User: The target is a PTS EIIA type-1 domain-containing protein.

Target sequence: MMLGLFKKAIKIYSPMNGNVVDITEIDDPVFSQKMVGDGVAIIPESMDVLAPMDGEITQFFETGHAFSIKNSDIEILVHVGMDTVELKGEGFTKIKKVGDTVKHGDVILKVDLRKIEELGKKIDTPIVVMDAEDKEIKKITGAATAGETVIMEVK

Starting minibinder: MLEEIKELLKRVMEVEEEMIAVQEKIAVEKLMWIVGHLKRISRKLIRALENGTMSEEELERRFKELRRIFRLLKMLFKEKMKEKEEEEKRKNN

This is the structural model for those sequences.
């Protein structure tokens, strides 16, 4: 009898159009040294930021630049841009709120990427499994289409 | 090791309180994500020690990493505080 060790992987969908890289490749040591968790980042080309999985929004900053979604197994942080909390909400529009139940592909927030860059911030967007230390993460890098492309499988 | 991890968790929470006290003056958002990570790991290790579900070697490896991240958190917070003080001196000149 097997010990029941086979787990179905949780599929994580890209929240934006763009190019996906390993989290270790971005220029922010907080994320690249996995101080928050493990994952990928996207260099985005689109302005709607979609839920990367089904779950409940557990954190969503007032400034609108970062949110987390949790299901029974994992919690994912999506952090739009680098140091974008300093923009104090400029360039961001919140669509959902803490406590909302969402499905992957639901619009969570909108971001004006040109405004972010005009204000001097990088747009690189971490997508991080926050309790990753006992998870197996398969990272799928390259071109991604929001809501369609699987960028991580977590088990 | 249990008491050491509990002590570290207590210290993480103390730093969290300091960060909350200055959050209107200092952008501490990324540091708060690190705090959440440290608390999550600490609590998992405490449970593993209490339940005997992890080898001592694995516990030591994870505790070493926990201490490394906490040291980096404290360094980053100190740097943020210093940068803000220097910025305010220039503006008040």
């Amino acid at each position: 009898m097997m010990l029941g060790l086979f787990k179905k992987a949780i599929k994580i969908y890209s929240p934006m159009n763009g190019n996906v890289v390993d989290i270790t490749e971005i220029d922010d040591p907080v994320f690249s040294q996995k101080m928050v968790g493990d994952g990928v980042a996207i260099i985005p080309e689109s302005m709607d930021v979609l839920a990367p999985m089904d779950g409940e929004i557990t954190q969503f900053f007032e400034t609108g630049h970062a949110f987390s979604i949790k299901n029974s197994d994992i919690e994912i942080l999506v952090h739009v841009g680098m140091d974008t909390v300093e923009l104090k909400g400029e360039g961001f529009t919140k669509i959902k709120k803490v406590g909302d139940t969402v499905k992957h592909g639901d619009v969570i927030l909108k971001v004006d990427l040109r405004k972010i860059e005009e204000l001097g911030k990088k747009i690189d967007t971490p997508i991080v499994v926050m309790d990753a230390e006992d998870k197996e993460i398969k990272k799928i890098t390259g071109a991604a289409t929001a809501g369609e492309t699987v960028i991580m499988e977590v088990k | 090791m249990l008491e050491e991890i509990k002590e570290l968790l207590k210290r993480v929470m103390e730093v969290e309180e300091e960060m909350i006290a200055v959050q209107e003056k200092i952008a501490v958002e990324k540091l708060m994500w690190i705090v959440g990570h440290l608390k999550r790991i600490s609590r998992k290790l405490i449970r593993a020690l209490e339940n005997g579900t992890m080898s001592e070697e694995e516990l030591e490896r994870r505790f070493k990493e926990l201490r490394r991240i906490f040291r980096l958190l404290k360094m980053l917070f100190k740097e943020k505080m210093k940068e803000k003080e220097e910025e305010e001196k220039r503006k008040n000149n």

Reply: Every structure and effect on binding here is a computational judgement of a predicted interface, not a measurement.

User: What do Ala27Arg and Trp33Val together do to the binder's affinity for the target?

Reply: They lower predicted affinity sharply. Binder Trp33, in helix 2, lies against target Val36, Gln59, Phe61, Leu77 and Met130, while binder Ala27, in a loop, just grazes target Glu86. The variant cannot be placed reliably, so its contacts are unknown. Valine may be too small for that largely hydrophobic patch, but either edit could be responsible. The starting design remains the template.

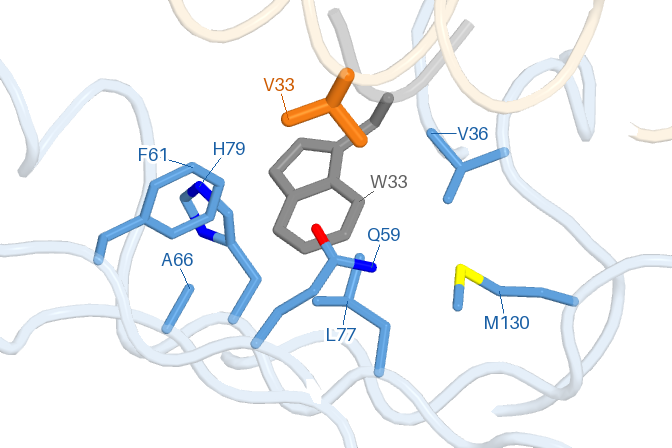
Trp33Val, with the old side chain gray, the new one orange, and target residues including Val36, Phe61 and Leu77 blue. Here and below, any dashes link polar atoms that lie close in one sampled model; only those that persist from model to model count as bonds in the text.

User: Does Glu29Met make the binder–target association less stable?

Reply: No, predicted stability is about the same, so the template stays. In helix 2, binder Glu29 touches target Phe61 and Val85 and hydrogen-bonds to His65 and His79. Methionine keeps only the nonpolar contacts. Elsewhere, binder Ile26 meets target Lys88 and binder Arg62 forms a salt bridge with target Asp134, which may compensate.

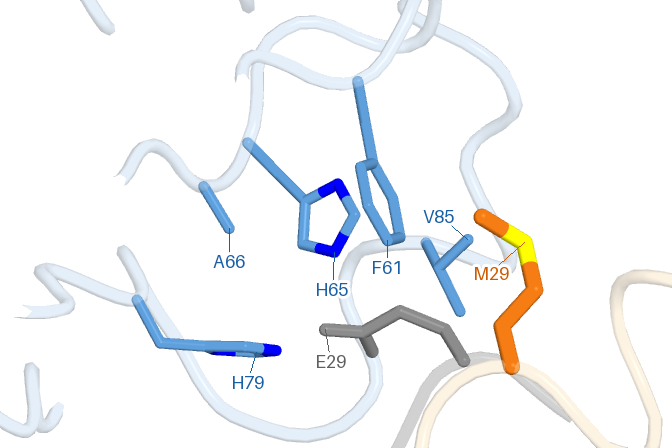
Glu29Met beside target Phe61, His65, His79 and Val85.

User: If we make Arg40Ala, do we lose affinity?

Reply: Yes, predicted affinity falls, and the edit is dropped. Binder Arg40 reaches from helix 2 to target Met130 and Asp131, hydrogen-bonding to the Met130 backbone. Alanine, apparently too short, makes no lasting contact. Binder His37 also loses its bond to that backbone, and binder Lys44 its salt bridge to target Glu133.

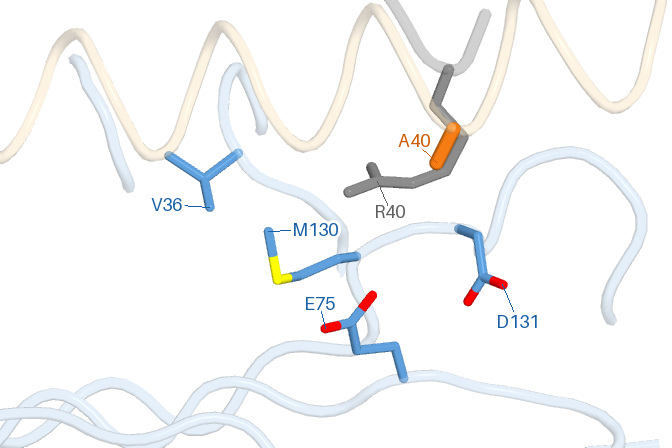
Arg40Ala near target Met130 and Asp131.

User: What do Glu29Gln and Lys30Arg do to affinity?

Reply: They lower it in the prediction, leaving the template unchanged. Binder Arg30, in helix 2, preserves lysine's salt bridges to target Asp28 and Asp83 and its contact with Val30. Binder Gln29 keeps target Val85 but loses Phe61 and both histidine bonds, and binder His37 and Arg40 loosen their hold on target Met130. The contacts point toward position 29, though this step does not separate the edits.

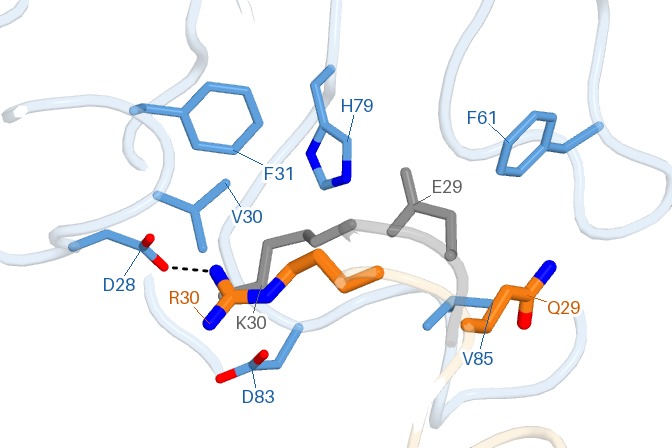
Glu29Gln and Lys30Arg with target Asp28, Phe61, His79, Asp83 and Val85.

User: Do Glu29Asp and Lys30Gly make the association less stable?

Reply: Yes, the modelled association becomes less stable, so neither is kept. The shorter binder Asp29 retains only target Val85, and glycine gives up the salt bridges to target Asp28 and Asp83. The binder shifts, and despite new polar contacts elsewhere, its His37 loses packing against target Met35 and Val36. Glycine may also weaken the helix.

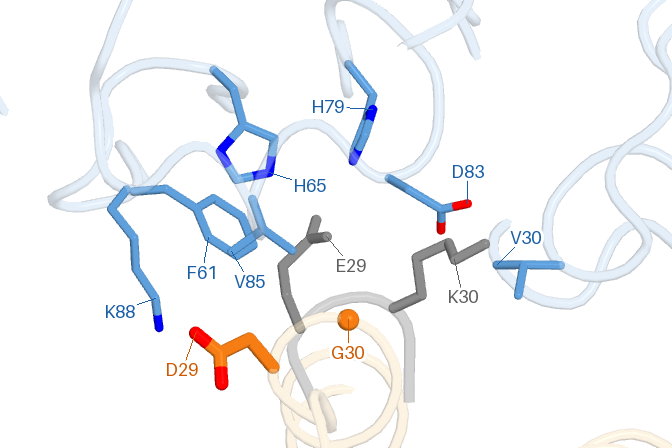
Glu29Asp and Lys30Gly near target His65, His79, Asp83 and Val85.

User: If we make Ala27Asn, do we lose affinity?

Reply: No, we gain predicted affinity, and this variant becomes the template. Where alanine only brushes target Glu86, binder Asn27 hydrogen-bonds to it. An amide can donate a hydrogen bond that a methyl group cannot, which plausibly anchors the loop.

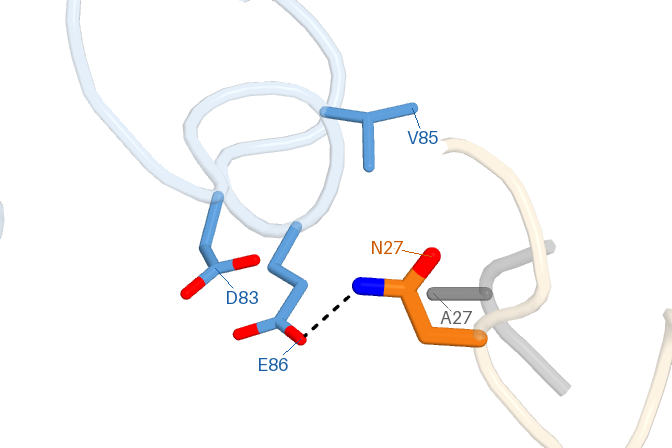
Ala27Asn beside target Asp83, Val85 and Glu86.

User: What does Arg40Tyr do to affinity?

Reply: It greatly lowers computed affinity, so arginine stays. Tyrosine keeps contact with target Asp131 but loses Met130. Binder Ile41 now touches target Asp131, while binder Glu65 comes close to the like-charged target Glu133. A rigid, neutral ring seems ill suited to this acidic region.

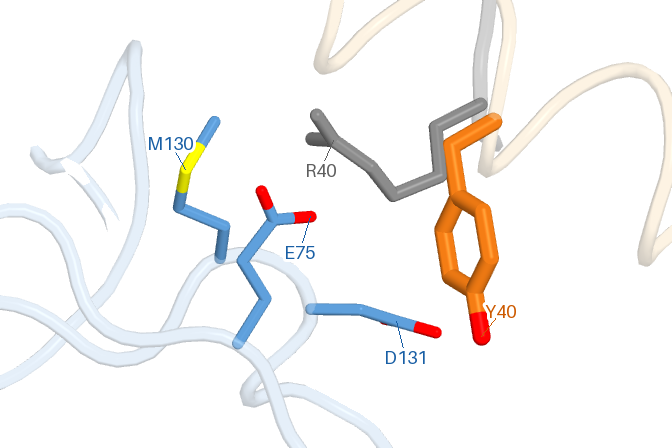
Arg40Tyr with target Glu75, Met130 and Asp131.

User: Does Arg40His make the association less stable?

Reply: Yes, it is predicted to be far less stable, and the template holds. Histidine touches and hydrogen-bonds to target Asp131, but lacks arginine's contact with Met130. Shorter and mostly uncharged, it probably cannot replace arginine's reach and positive charge.

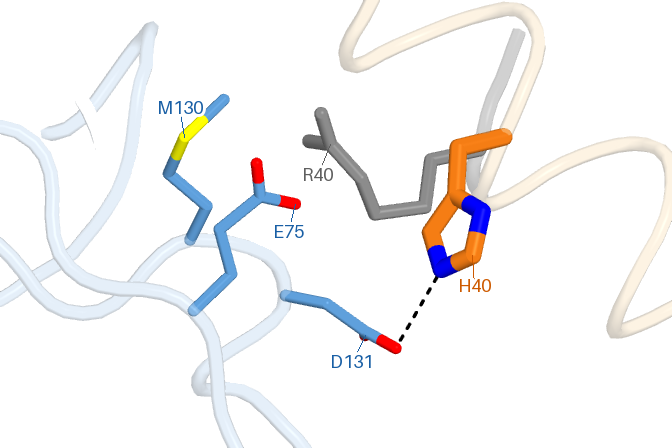
Arg40His with target Glu75, Met130 and Asp131.

User: If we make Arg68Lys, do we lose affinity?

Reply: No, predicted affinity is kept, though without a gain the template stays. Binder Arg68, in helix 3, only skims target Gln33, so little appears lost when lysine makes no lasting contact. Elsewhere, binder Lys30 settles against target Asp28 and Phe31.

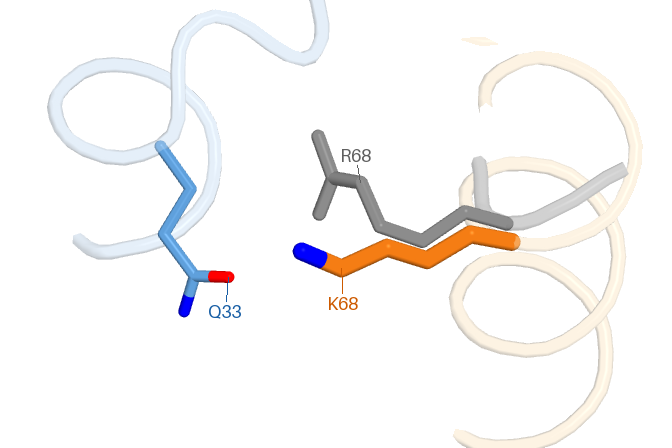
Arg68Lys near target Gln33.

User: What does Arg62Lys do to affinity?

Reply: Nothing meaningful; computed affinity holds steady, and the template keeps arginine. Binder Arg62, in helix 3, rests against target Glu133 and hydrogen-bonds to its backbone. Lysine loses the packing but preserves the bond and the charge, which seems sufficient.

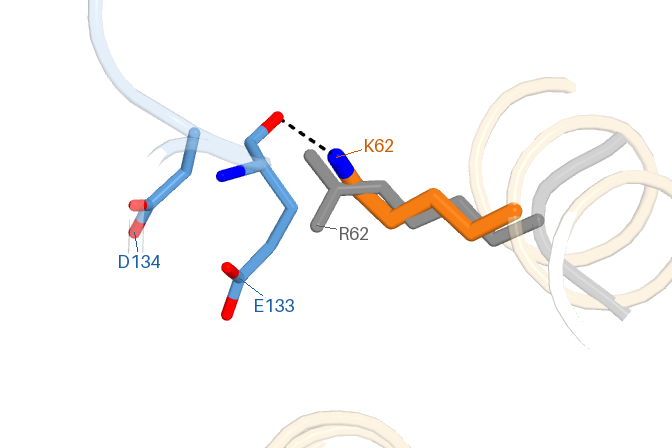
Arg62Lys beside target Glu133 and Asp134.

User: Do Glu29Leu and Met32Gln make the association less stable?

Reply: Yes, predicted stability drops steeply, and both are discarded. Binder Leu29 keeps target Val85 but loses Phe61 and the bonds to His65 and His79. Binder Asn27 loses its bond to target Glu86, and binder Trp33 trades target Val36 and Gln59 for His79. Branched leucine may fit worse than flexible methionine. Binder position 32, in helix 2, has no persistent target contact with either side chain, but could matter indirectly.

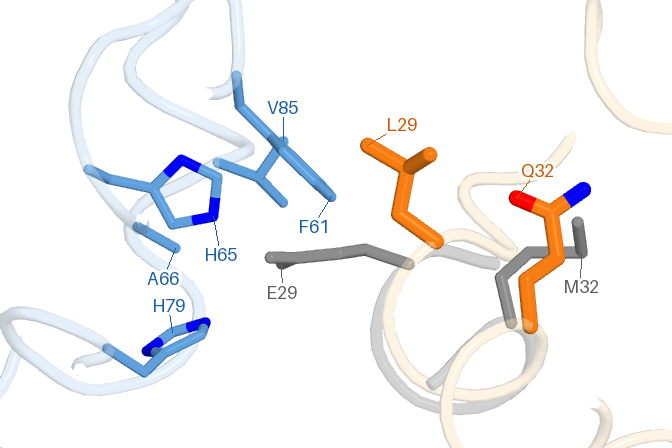
Glu29Leu and Met32Gln with target Phe61, His65, His79 and Val85.

User: If we make Trp33Leu, do we lose affinity?

Reply: No, predicted affinity rises, and Leu33 joins Asn27 in the template. Leucine keeps target Val36 and Leu77 while giving up Gln59, Phe61 and Met130, and binder Glu29 gains packing against target His79. The smaller footprint does not itself explain the gain; perhaps a compact hydrophobic side chain lets the helix sit more comfortably.

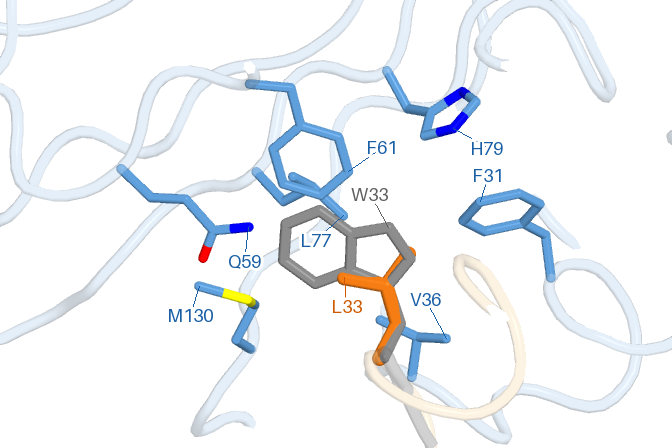
Trp33Leu among target Val36, Phe61, Leu77, His79 and Met130.

User: What do Asn27Phe and Leu33Arg do to affinity?

Reply: They lower expected affinity severely, so the template is unchanged. No dependable binding arrangement emerges to show new contacts. Phenylalanine cannot reproduce asparagine's side-chain bond to target Glu86, and arginine would bring a charge to the hydrophobic target Val36 and Leu77. Either could contribute.

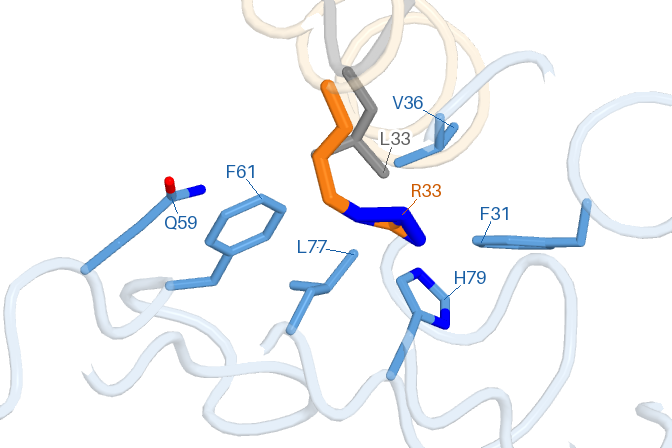
Leu33Arg laid onto the earlier design's pose, near target Val36, Phe61 and Leu77.

User: Do Asn27Glu and Ile34Ser make the association less stable?

Reply: No, the modelled association becomes more stable, and both enter the template. In helix 2, binder Ile34 touches target Val30 and Met35; serine keeps Met35 and adds a hydrogen bond to its backbone. Binder Glu27 leaves target Glu86 for Val85. Binder Arg68 now bonds to the target Gln33 backbone and binder Lys30 nestles against target Asp28 and Phe31, although binder Glu29 and Leu33 lose some packing. The new backbone bonds may explain the gain, but neither edit can be credited alone.

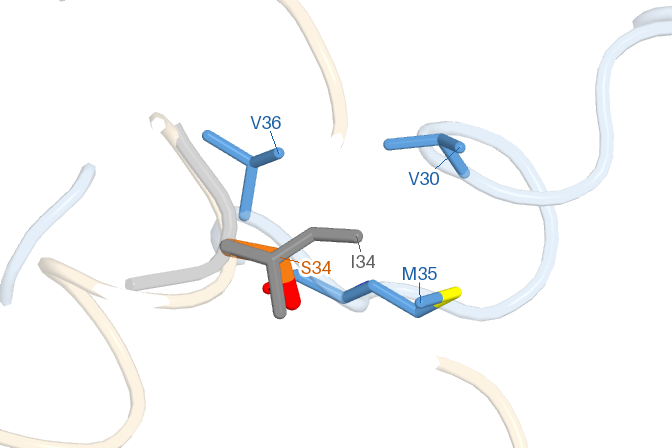
Ile34Ser beside target Val30, Met35 and Val36.

User: If we make Arg40Lys, do we lose affinity?

Reply: No, predicted affinity is about the same, and the template retains arginine. Lysine loses the bond to the target Met130 backbone but still touches Asp131 and forms a salt bridge with target Glu75. Set beside alanine, tyrosine and histidine, it suggests that a long, flexible, positive side chain is what matters here.

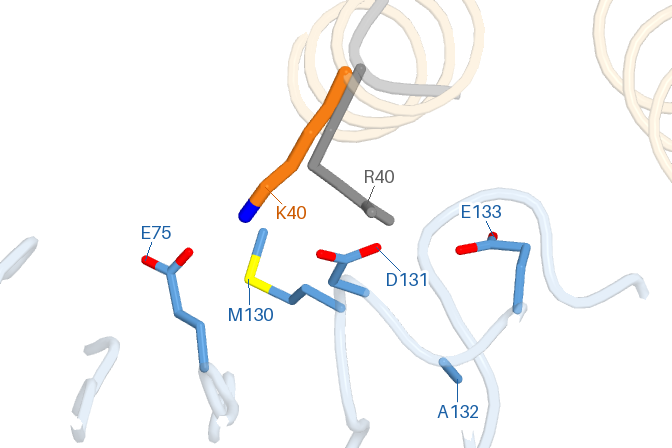
Arg40Lys with target Glu75, Met130 and Asp131.

User: Which design is best overall, and what does this target want from a binder?

Reply: The best carries Ala27Glu, Trp33Leu and Ile34Ser relative to the start. It is predicted to bind far better, with a confidently modelled interface.

Final sequence: MLEEIKELLKRVMEVEEEMIAVQEKIEVEKLMLSVGHLKRISRKLIRALENGTMSEEELERRFKELRRIFRLLKMLFKEKMKEKEEEEKRKNN

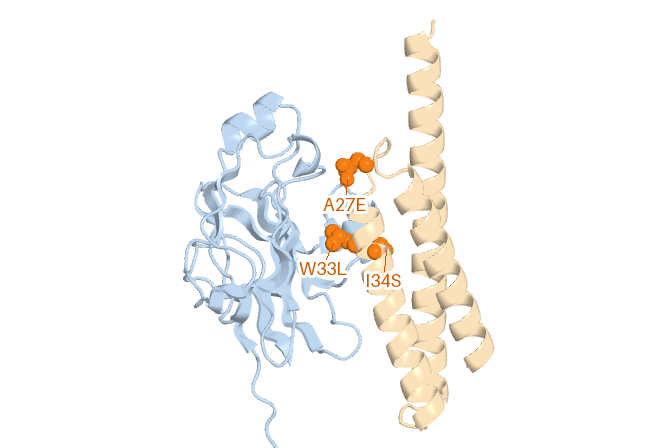
The whole final complex, with the target pale blue, the binder pale orange and side chains that differ from the start as orange spheres.

The predictions favor an interface carried by binder helix 2. Its Glu29 bonds to target His65 and His79, though methionine is tolerated, and its Lys30 pairs with target Asp28 and Asp83. Position 33 favors a medium hydrophobic side chain, leucine, against target Val36, and position 40 favors arginine or lysine near target Asp131. A small hydrogen-bonding serine at 34 is favored together with glutamate at 27; tested alone, asparagine at 27 improves on alanine.

Binder His37 bonds to the target backbone at Val36 and Met130, and helix 3 surrounds target Met35 with binder Ile69, Leu72, Leu73 and Leu76, although no step tests these positions. Binder positions 62 and 68 accept arginine or lysine.

The predictions argue against alanine or the rings of tyrosine and histidine at binder position 40. With less certainty, because the edits come in pairs, they also disfavor valine or arginine at 33, glycine at 30, arginine or phenylalanine at 27, and glutamine, aspartate or leucine at 29.